Student: The target is an N-acetyltransferase from Gemella: MEFRLNSTGEKLYFGDNENIANIYLLFPKKSDKVQVITKIYVDEQYRGQGIAGKLMATVVEYANKNNIKLEATCPYAISWFEKNNKDK
The starting antibody Fv is: VH: QVQLVESGGGSVQPGRSLRLSCEASGFTFSSYLMHWVRQPPGKGLEWVSSISRSGRFTAYADSVKGRFTISRDNARNSLYLQMNSLRLEDTAFYYCAKLVSPFAKKPGEIDYWGQGTLVTVSS VL: QSVLTQPPSASGTPGQRVTISCSGSSSSIDDDSVYWYQQLPGTAPKLLIYRNSERASGVPDRFSGSRSGTSASLAISGLRSEDEADYYCAANDFDLNEFFVFGTGTKVTVL

Predicted complex (target, then binder):
Amino acid sequence: MEFRLNSTGEKLYFGDNENIANIYLLFPKKSDKVQVITKIYVDEQYRGQGIAGKLMATVVEYANKNNIKLEATCPYAISWFEKNNKDK
Amino acid sequence: QVQLVESGGGSVQPGRSLRLSCEASGFTFSSYLMHWVRQPPGKGLEWVSSISRSGRFTAYADSVKGRFTISRDNARNSLYLQMNSLRLEDTAFYYCAKLVSPFAKKPGEIDYWGQGTLVTVSS
Amino acid sequence: QSVLTQPPSASGTPGQRVTISCSGSSSSIDDDSVYWYQQLPGTAPKLLIYRNSERASGVPDRFSGSRSGTSASLAISGLRSEDEADYYCAANDFDLNEFFVFGTGTKVTVL
């Protein structure tokens, strides 16, 4: 499963069209170097496959490569950061 | 002995503000994600807000976004809920809680709950 | 808004088995953990079950939880008068950005 980044750098999604994606993560820019994970969506038909965790791993890798500090308001992301000792 | 003690409840008119506090003891407060959960008298439970152990990440129910602000002071073992623009539907007992994590893997986990503080919003 | 639906009441006589169902209207209990809470009159909720079927510390084995698809169930075997309480299911609904969604609640009466 391969995720794409939209043109503004604020959405990861699966498939050819971000506007109808059944799997996506939103992380809008708060400032030049800070983006906030606000939502993770995995359609019902795809649940139970660890896809939300893969979205998180992908956004963290992207953020590290681009010197972006991630914040989170999405409960899954907050829980993921707790689990992975990323709440510093 | 674990304790969570809420305070700051009371009766107020719609549009007013209240600040709830929760004092924690008997466990390492700074190690846990903390929650506010409310219960209208005679009704069911509703999640309100959560805050990560460092205080860096916060989440809110849609019904309270933009009006309520969760915060914590780990040096004082305290959790807070600032409630602005109060509405009739915010009337409830408000509980401070440490709840079992969705990623909990240990057998025999346990929640910690306070006894609640009553907020009444009425004209 | 996410909703977990429970029957409003259930009853049994001492020694009987009582079951309480919990179902999501938006698949909110799909692959997320299901929790069960007991609330005695005038008290804070008490965790009985987490991760669908794991008993919390100090909970007797006559309380059991199970899950099948989008439905979950709490069973109370050997019903006792002290089991008369309100019972709530809960789940994490991360697709709707909710740490917890609570069920509508079931009042259990011991006859």

Tutor: The structures and binding effects discussed here, however plausible, are computed predictions rather than measurements.

Student: Numbering sequentially along each chain, the first round is heavy R53Y + light N97Q. The arginine forms a salt bridge with target E82 and a backbone hydrogen bond to D87, while the asparagine rests on target P75. Is this a gain or a loss for binding?

Tutor: A predicted loss, so the start remains the running best. Heavy Y53 contacts target E82 and N85, and light Q97 keeps target P75 while bonding to the T38 backbone. Losing the salt bridge may outweigh these additions, though neither swap is tested alone.

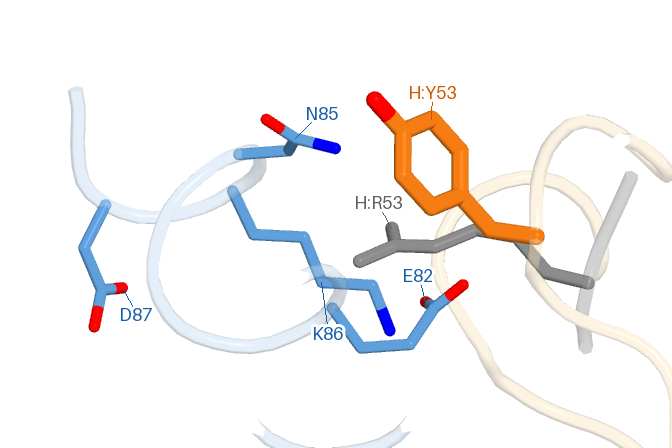
Heavy R53Y near target E82, N85 and D87, with the old side chain gray, the new one orange and target residues blue. Throughout, dashed lines are the polar contacts of just the one model drawn; the text counts only contacts that most of the models share.

Student: Next is heavy P102L + light N92Y. The proline only grazes target S79, and the asparagine has no steady contact. Is binding impaired?

Tutor: Not at all; it's predicted to be greatly enhanced, and this becomes the running best. Heavy L102 packs against target S79, and light Y92 against target P75 and Y76. Heavy W47, in the framework, also reaches that proline. The larger side chains probably fill space along the target helix and bury its nonpolar surface.

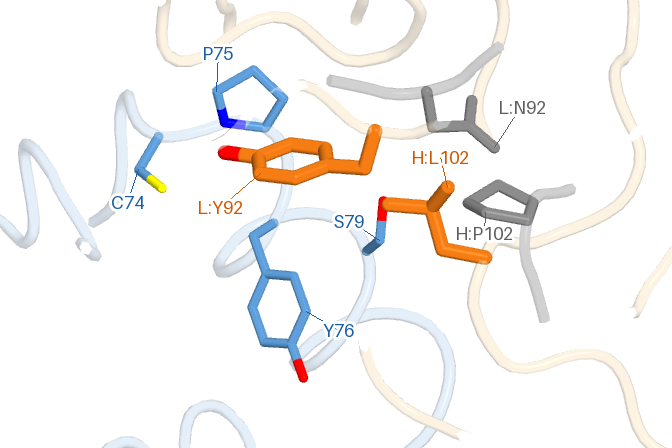
Heavy P102L + light N92Y with target C74, P75, Y76 and S79.

Student: In heavy L33A + heavy S101N + light D31R, the leucine touches target I78 and E82, the serine has no steady partner, and the aspartate skims target G48 to G50 and Y76. Is the change neutral?

Tutor: No, it's modelled as beneficial, and all three swaps join the running best. Heavy A33 makes a backbone hydrogen bond to target E82, heavy N101 bonds to the target S79 backbone, and light R31 forms a salt bridge with target E44. Better polar pairing likely helps, but the credit can't be divided.

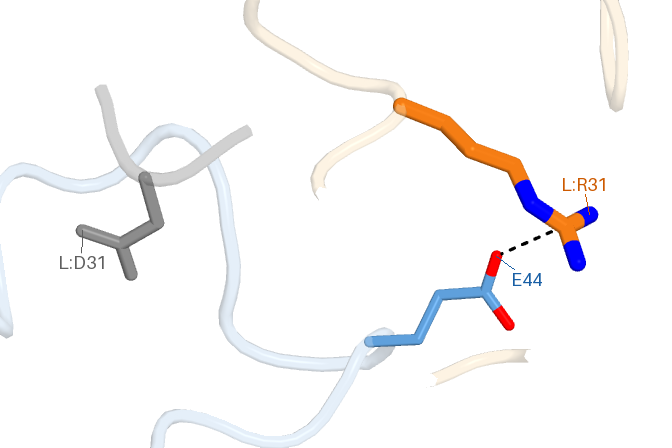
Light D31R beside target E44, with the old binder laid onto the new pose.

Student: What about heavy F57R + light N97L? The phenylalanine lies against target E71, A72, I78, F81 and D87. The asparagine now bonds to the target T38 backbone and touches C74 and P75. Gain or loss?

Tutor: A large computed loss. The variant has no reliable pose, so its contacts can't be read. Plausibly, arginine brings charge into a partly greasy patch, while leucine's side chain cannot hydrogen-bond.

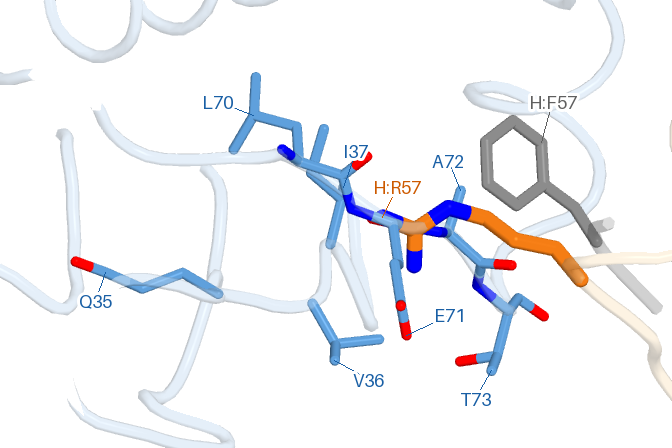
Heavy F57R laid onto the earlier design's pose, near target L70, E71, A72 and T73.

Student: In heavy S52T + light F94V, the serine hydrogen-bonds to target D87, and the phenylalanine sits among target Y41, V42, R47 and Y76. Is binding impaired?

Tutor: Yes, severely, by prediction. Heavy T52 keeps the hydrogen bond, but light V94 reaches only target Y41. Valine is probably too short to span the surface that the ring covers.

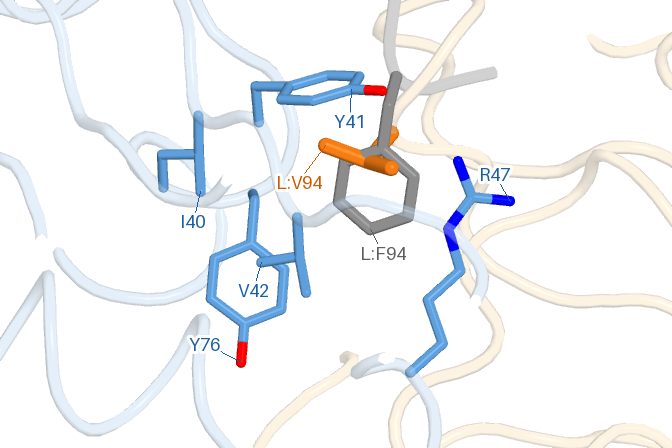
Light F94V with target Y41, V42, R47 and Y76.

Student: Light R31I + light N97W replaces the arginine paired with target E44 and the asparagine at target T38, C74 and P75. Is that neutral?

Tutor: No, it's predicted to be strongly detrimental. Light I31 has no lasting contact, and light W97 lies on target T38 and K39 without the hydrogen bond. Added hydrophobic bulk seems a poor substitute for two specific polar links.

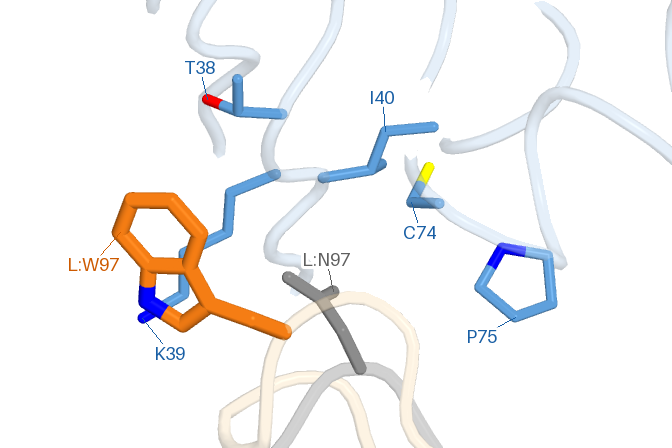
Light N97W with target T38, K39, C74 and P75.

Student: Take heavy S31R + heavy N101W + heavy F103Q. The serine grazes target E82, the asparagine bonds to target S79, and the phenylalanine covers target Y76, S79, W80 and K83. A gain or a loss, in your view?

Tutor: Seemingly a large loss, as modelled. Heavy R31 and W101 hardly engage, and heavy Q103 trades the ring's packing for a hydrogen bond to target E82. That bond probably cannot repay the lost grip on the helix.

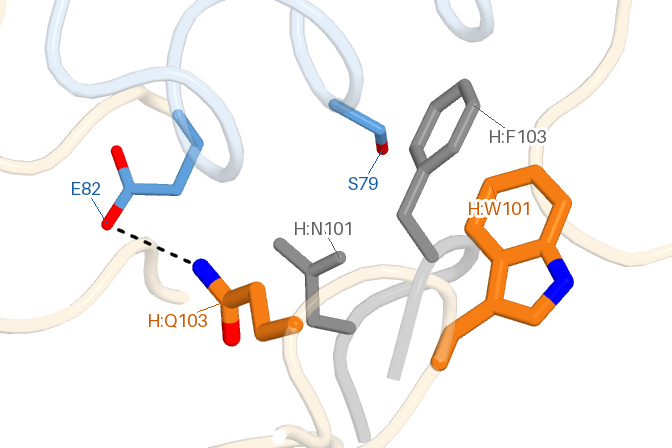
Heavy F103Q + heavy N101W near target S79 and E82, with the old binder laid onto the new pose.

Student: Then comes heavy S52N + heavy F57L + light F99M. The serine bonds to target D87, heavy F57 covers the patch around target I78, and light F99 touches target P75. Is binding impaired?

Tutor: No, it's predicted to be roughly preserved, though the running best stays. Heavy N52 bonds to the target K88 backbone, heavy L57 meets target E71, I78 and K88, and light M99 still touches target P75. Both rings give way to other nonpolar groups, which may explain the tolerance.

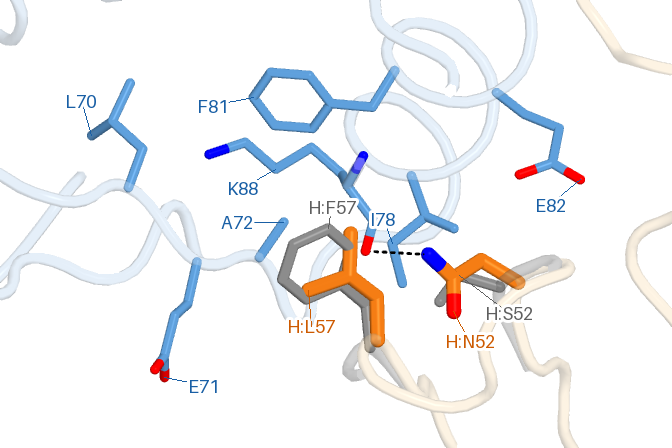
Heavy F57L + heavy S52N with target E71, I78, F81 and K88.

Student: In heavy L102F + light S27Q + light F99L, the leucine contacts target Y76 and S79, the serine target E44 and R47, and the phenylalanine target P75. Is this neutral?

Tutor: No, it's computed to be very detrimental. Heavy F102 loses target S79 and light Q27 loses target E44, while light L99 keeps its contact. A rigid ring may fit the helix less well than leucine, but the other swaps could contribute.

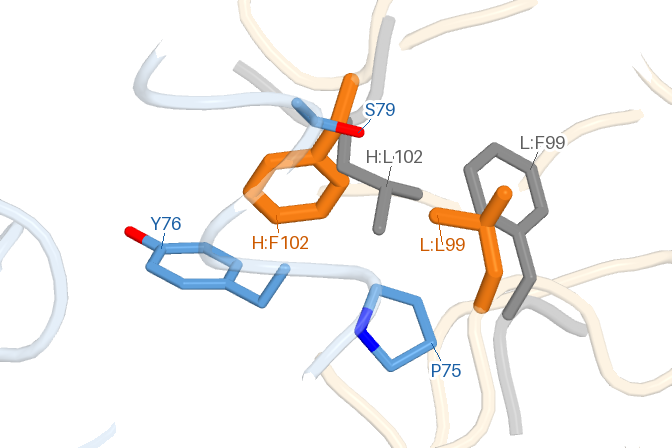
Heavy L102F + light F99L with target P75, Y76 and S79.

Student: Heavy A104H + light Y92D changes an alanine that brushes target K83 and the tyrosine on target P75 and Y76. Does binding gain or lose?

Tutor: It loses heavily in the prediction. Neither new residue holds a contact, and heavy W47 and A59 come off target P75. Aspartate is short and costly to strip of water, so it probably suits this nonpolar spot poorly.

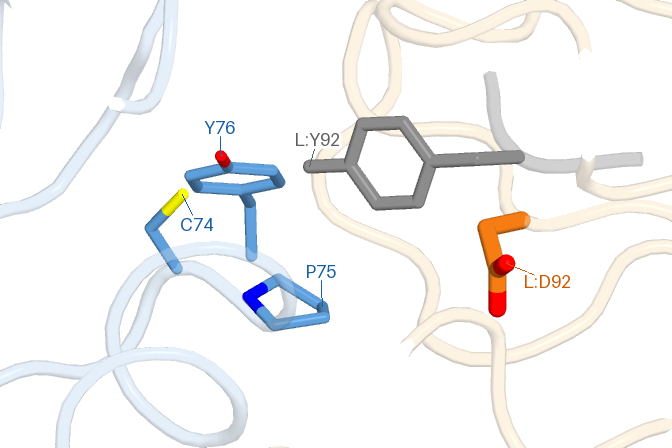
Light Y92D with target C74, P75 and Y76.

Student: In heavy S31G + light S27R, the heavy serine grazes target E82, while the light one touches target E44 and makes a backbone hydrogen bond to R47. Is binding impaired?

Tutor: No, it's expected to stay about level, and the swaps aren't kept. Heavy G31 remains marginal. Light R27 retains the backbone bond and adds a salt bridge to target D43, but leaves target E44. Those changes may offset each other.

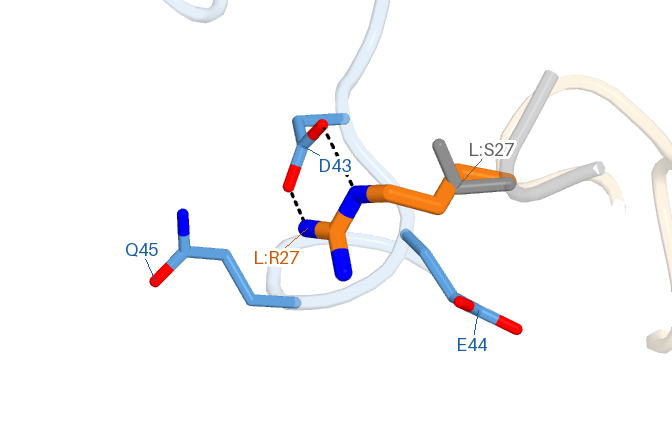
Light S27R with target D43, E44 and Q45.

Student: Consider heavy S31N + light F94S + light D95R. The serine skims target E82, the phenylalanine spans target Y41, V42, R47 and Y76, and the aspartate pairs with target K39. Is that neutral for binding?

Tutor: No, the predicted harm is large. Heavy N31 stays peripheral, light S94 keeps only target Y41, and light R95 scarcely makes contact. Lost ring packing and a reversed charge beside the target lysine are both likely costs.

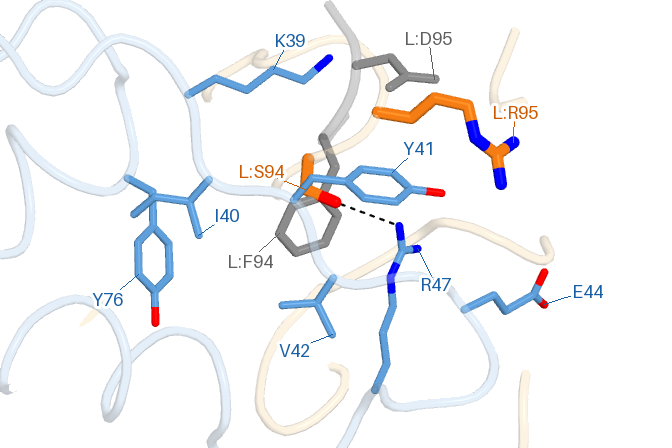
Light F94S + light D95R with target K39, Y41, V42, R47 and Y76.

Student: Heavy L102I + light F94R alters the leucine on target Y76 and S79, and that same phenylalanine at target Y41, V42, R47 and Y76. Gain or loss?

Tutor: A large predicted loss, with no trustworthy pose to explain it. Arginine might be repelled by target R47, and isoleucine branches closer to the backbone than leucine, but both ideas are conjecture.

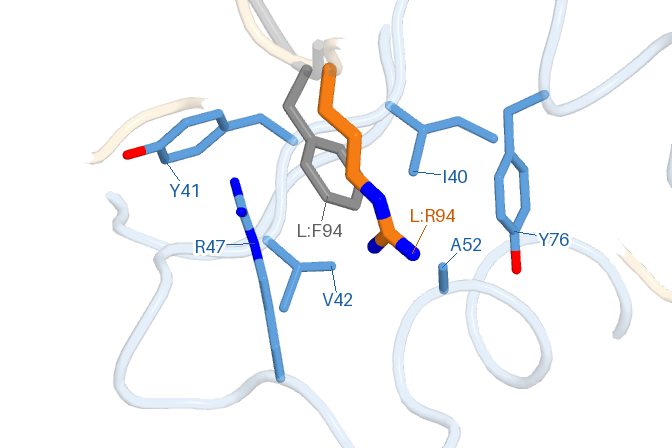
Light F94R with target Y41, V42, R47 and Y76.

Student: With heavy S31G + heavy N101R, the serine only just reaches target E82, and the asparagine bonds to the target S79 backbone. Is binding impaired?

Tutor: Yes, impaired, as computed. Heavy G31 has no steady contact, and heavy R101 lies against target S79 and K83 without the hydrogen bond. The glycine also appears in a neutral round, so suspicion falls on the arginine, which puts positive charge near a lysine.

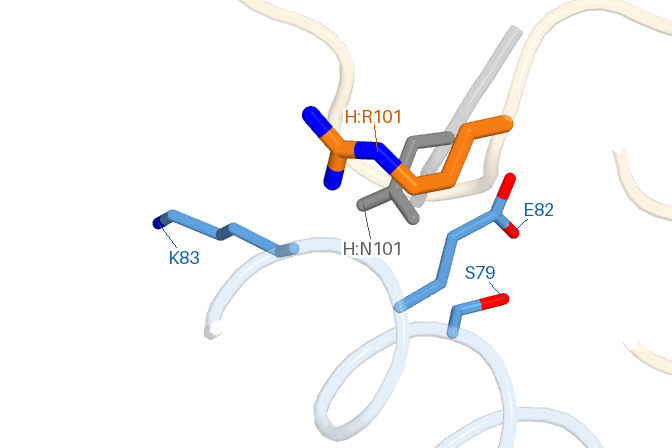
Heavy N101R with target S79, E82 and K83.

Student: In light D32T + light Y92M, the aspartate rests on target R47 and G48, and the tyrosine on target P75 and Y76. Is the pair neutral?

Tutor: No, it's modelled as far worse. Light T32 disengages, and light R31 ends up near the like charge of target R47. Light M92 keeps both partners, though heavy W47 loses target P75. The aspartate may balance the nearby arginines, and methionine may imperfectly replace a flat ring.

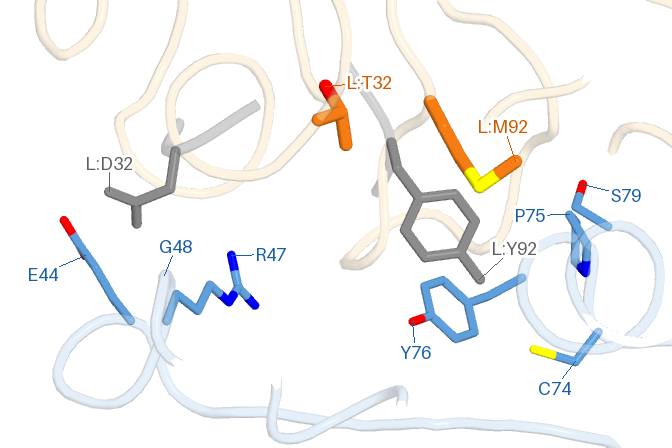
Light Y92M + light D32T with target R47, G48, P75 and Y76.

Student: Light R31T + light Y92D replaces the arginine bridging to target E44 and the tyrosine against target P75 and Y76. Is it a gain or a loss?

Tutor: A steep predicted loss. Neither replacement finds a steady partner. Both rounds with light D92 fare badly, which supports a need for packing there, although the missing salt bridge could matter too.

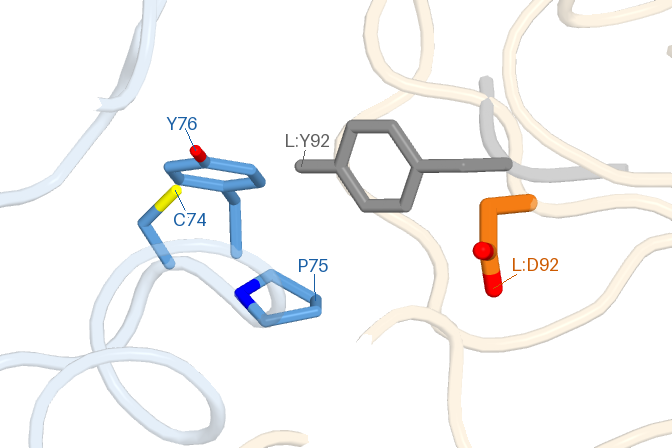
Light Y92D beside target C74, P75 and Y76.

Student: And heavy R53K + light I29V + light D32E? The arginine bonds to target N85 and D87, the isoleucine has a backbone bond to target R47, and the aspartate touches target R47 and G48. Is binding impaired?

Tutor: Yes, it's predicted to weaken. Heavy K53 keeps target D87 but loses N85, both new light residues disengage, and the salt bridges to target E44 and K39 disappear. Even conservative swaps alter length and shape, perhaps enough to shift these loops.

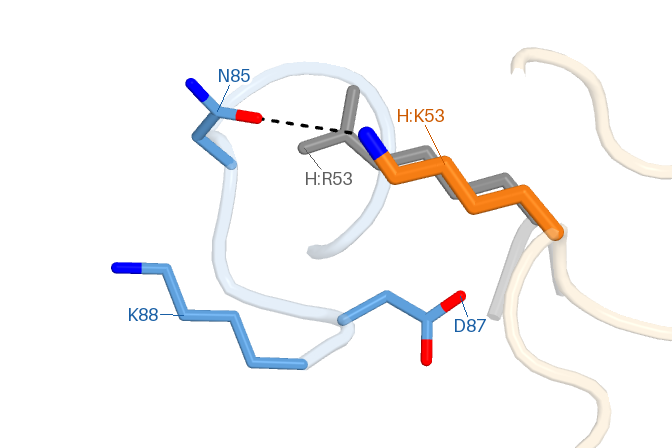
Heavy R53K with target N85, D87 and K88.

Student: Which design is best overall?

Tutor: The one carrying heavy L33A + heavy S101N + heavy P102L + light D31R + light N92Y. It is predicted to bind far better than the start, with a confidently modelled interface: VH: QVQLVESGGGSVQPGRSLRLSCEASGFTFSSYAMHWVRQPPGKGLEWVSSISRSGRFTAYADSVKGRFTISRDNARNSLYLQMNSLRLEDTAFYYCAKLVNLFAKKPGEIDYWGQGTLVTVSS VL: QSVLTQPPSASGTPGQRVTISCSGSSSSIDRDSVYWYQQLPGTAPKLLIYRNSERASGVPDRFSGSRSGTSASLAISGLRSEDEADYYCAAYDFDLNEFFVFGTGTKVTVL

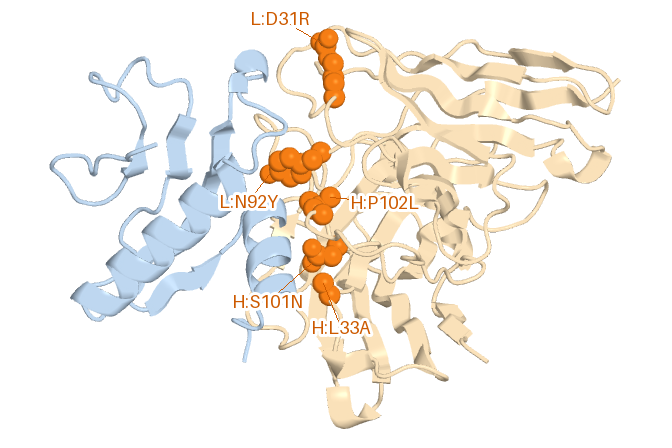
The whole final complex, with the target pale blue, the binder pale orange and side chains that differ from the start as orange spheres.

Student: So what does this target want from a binder?

Tutor: The predictions favor nonpolar cover around target P75, Y76 and S79, with aromatic rings at light 92, light 94 and heavy 103, and leucine at heavy 102. Heavy 57 and light 99 seem to suit hydrophobic side chains, not necessarily aromatic ones.

Around that core, they favor matched polar partners: light R31 for target E44, light D95 for target K39, light D32 beside target R47, and heavy S52, R53 and S54 around target D87. Asparagines at heavy 101 and light 97 bond to the target backbone, and a small alanine fits at heavy 33.

They disfavor putting small, polar or charged residues in place of the core rings, enlarging those asparagines, and breaking the salt bridges. Since every round combines swaps, each preference for a single position remains an inference.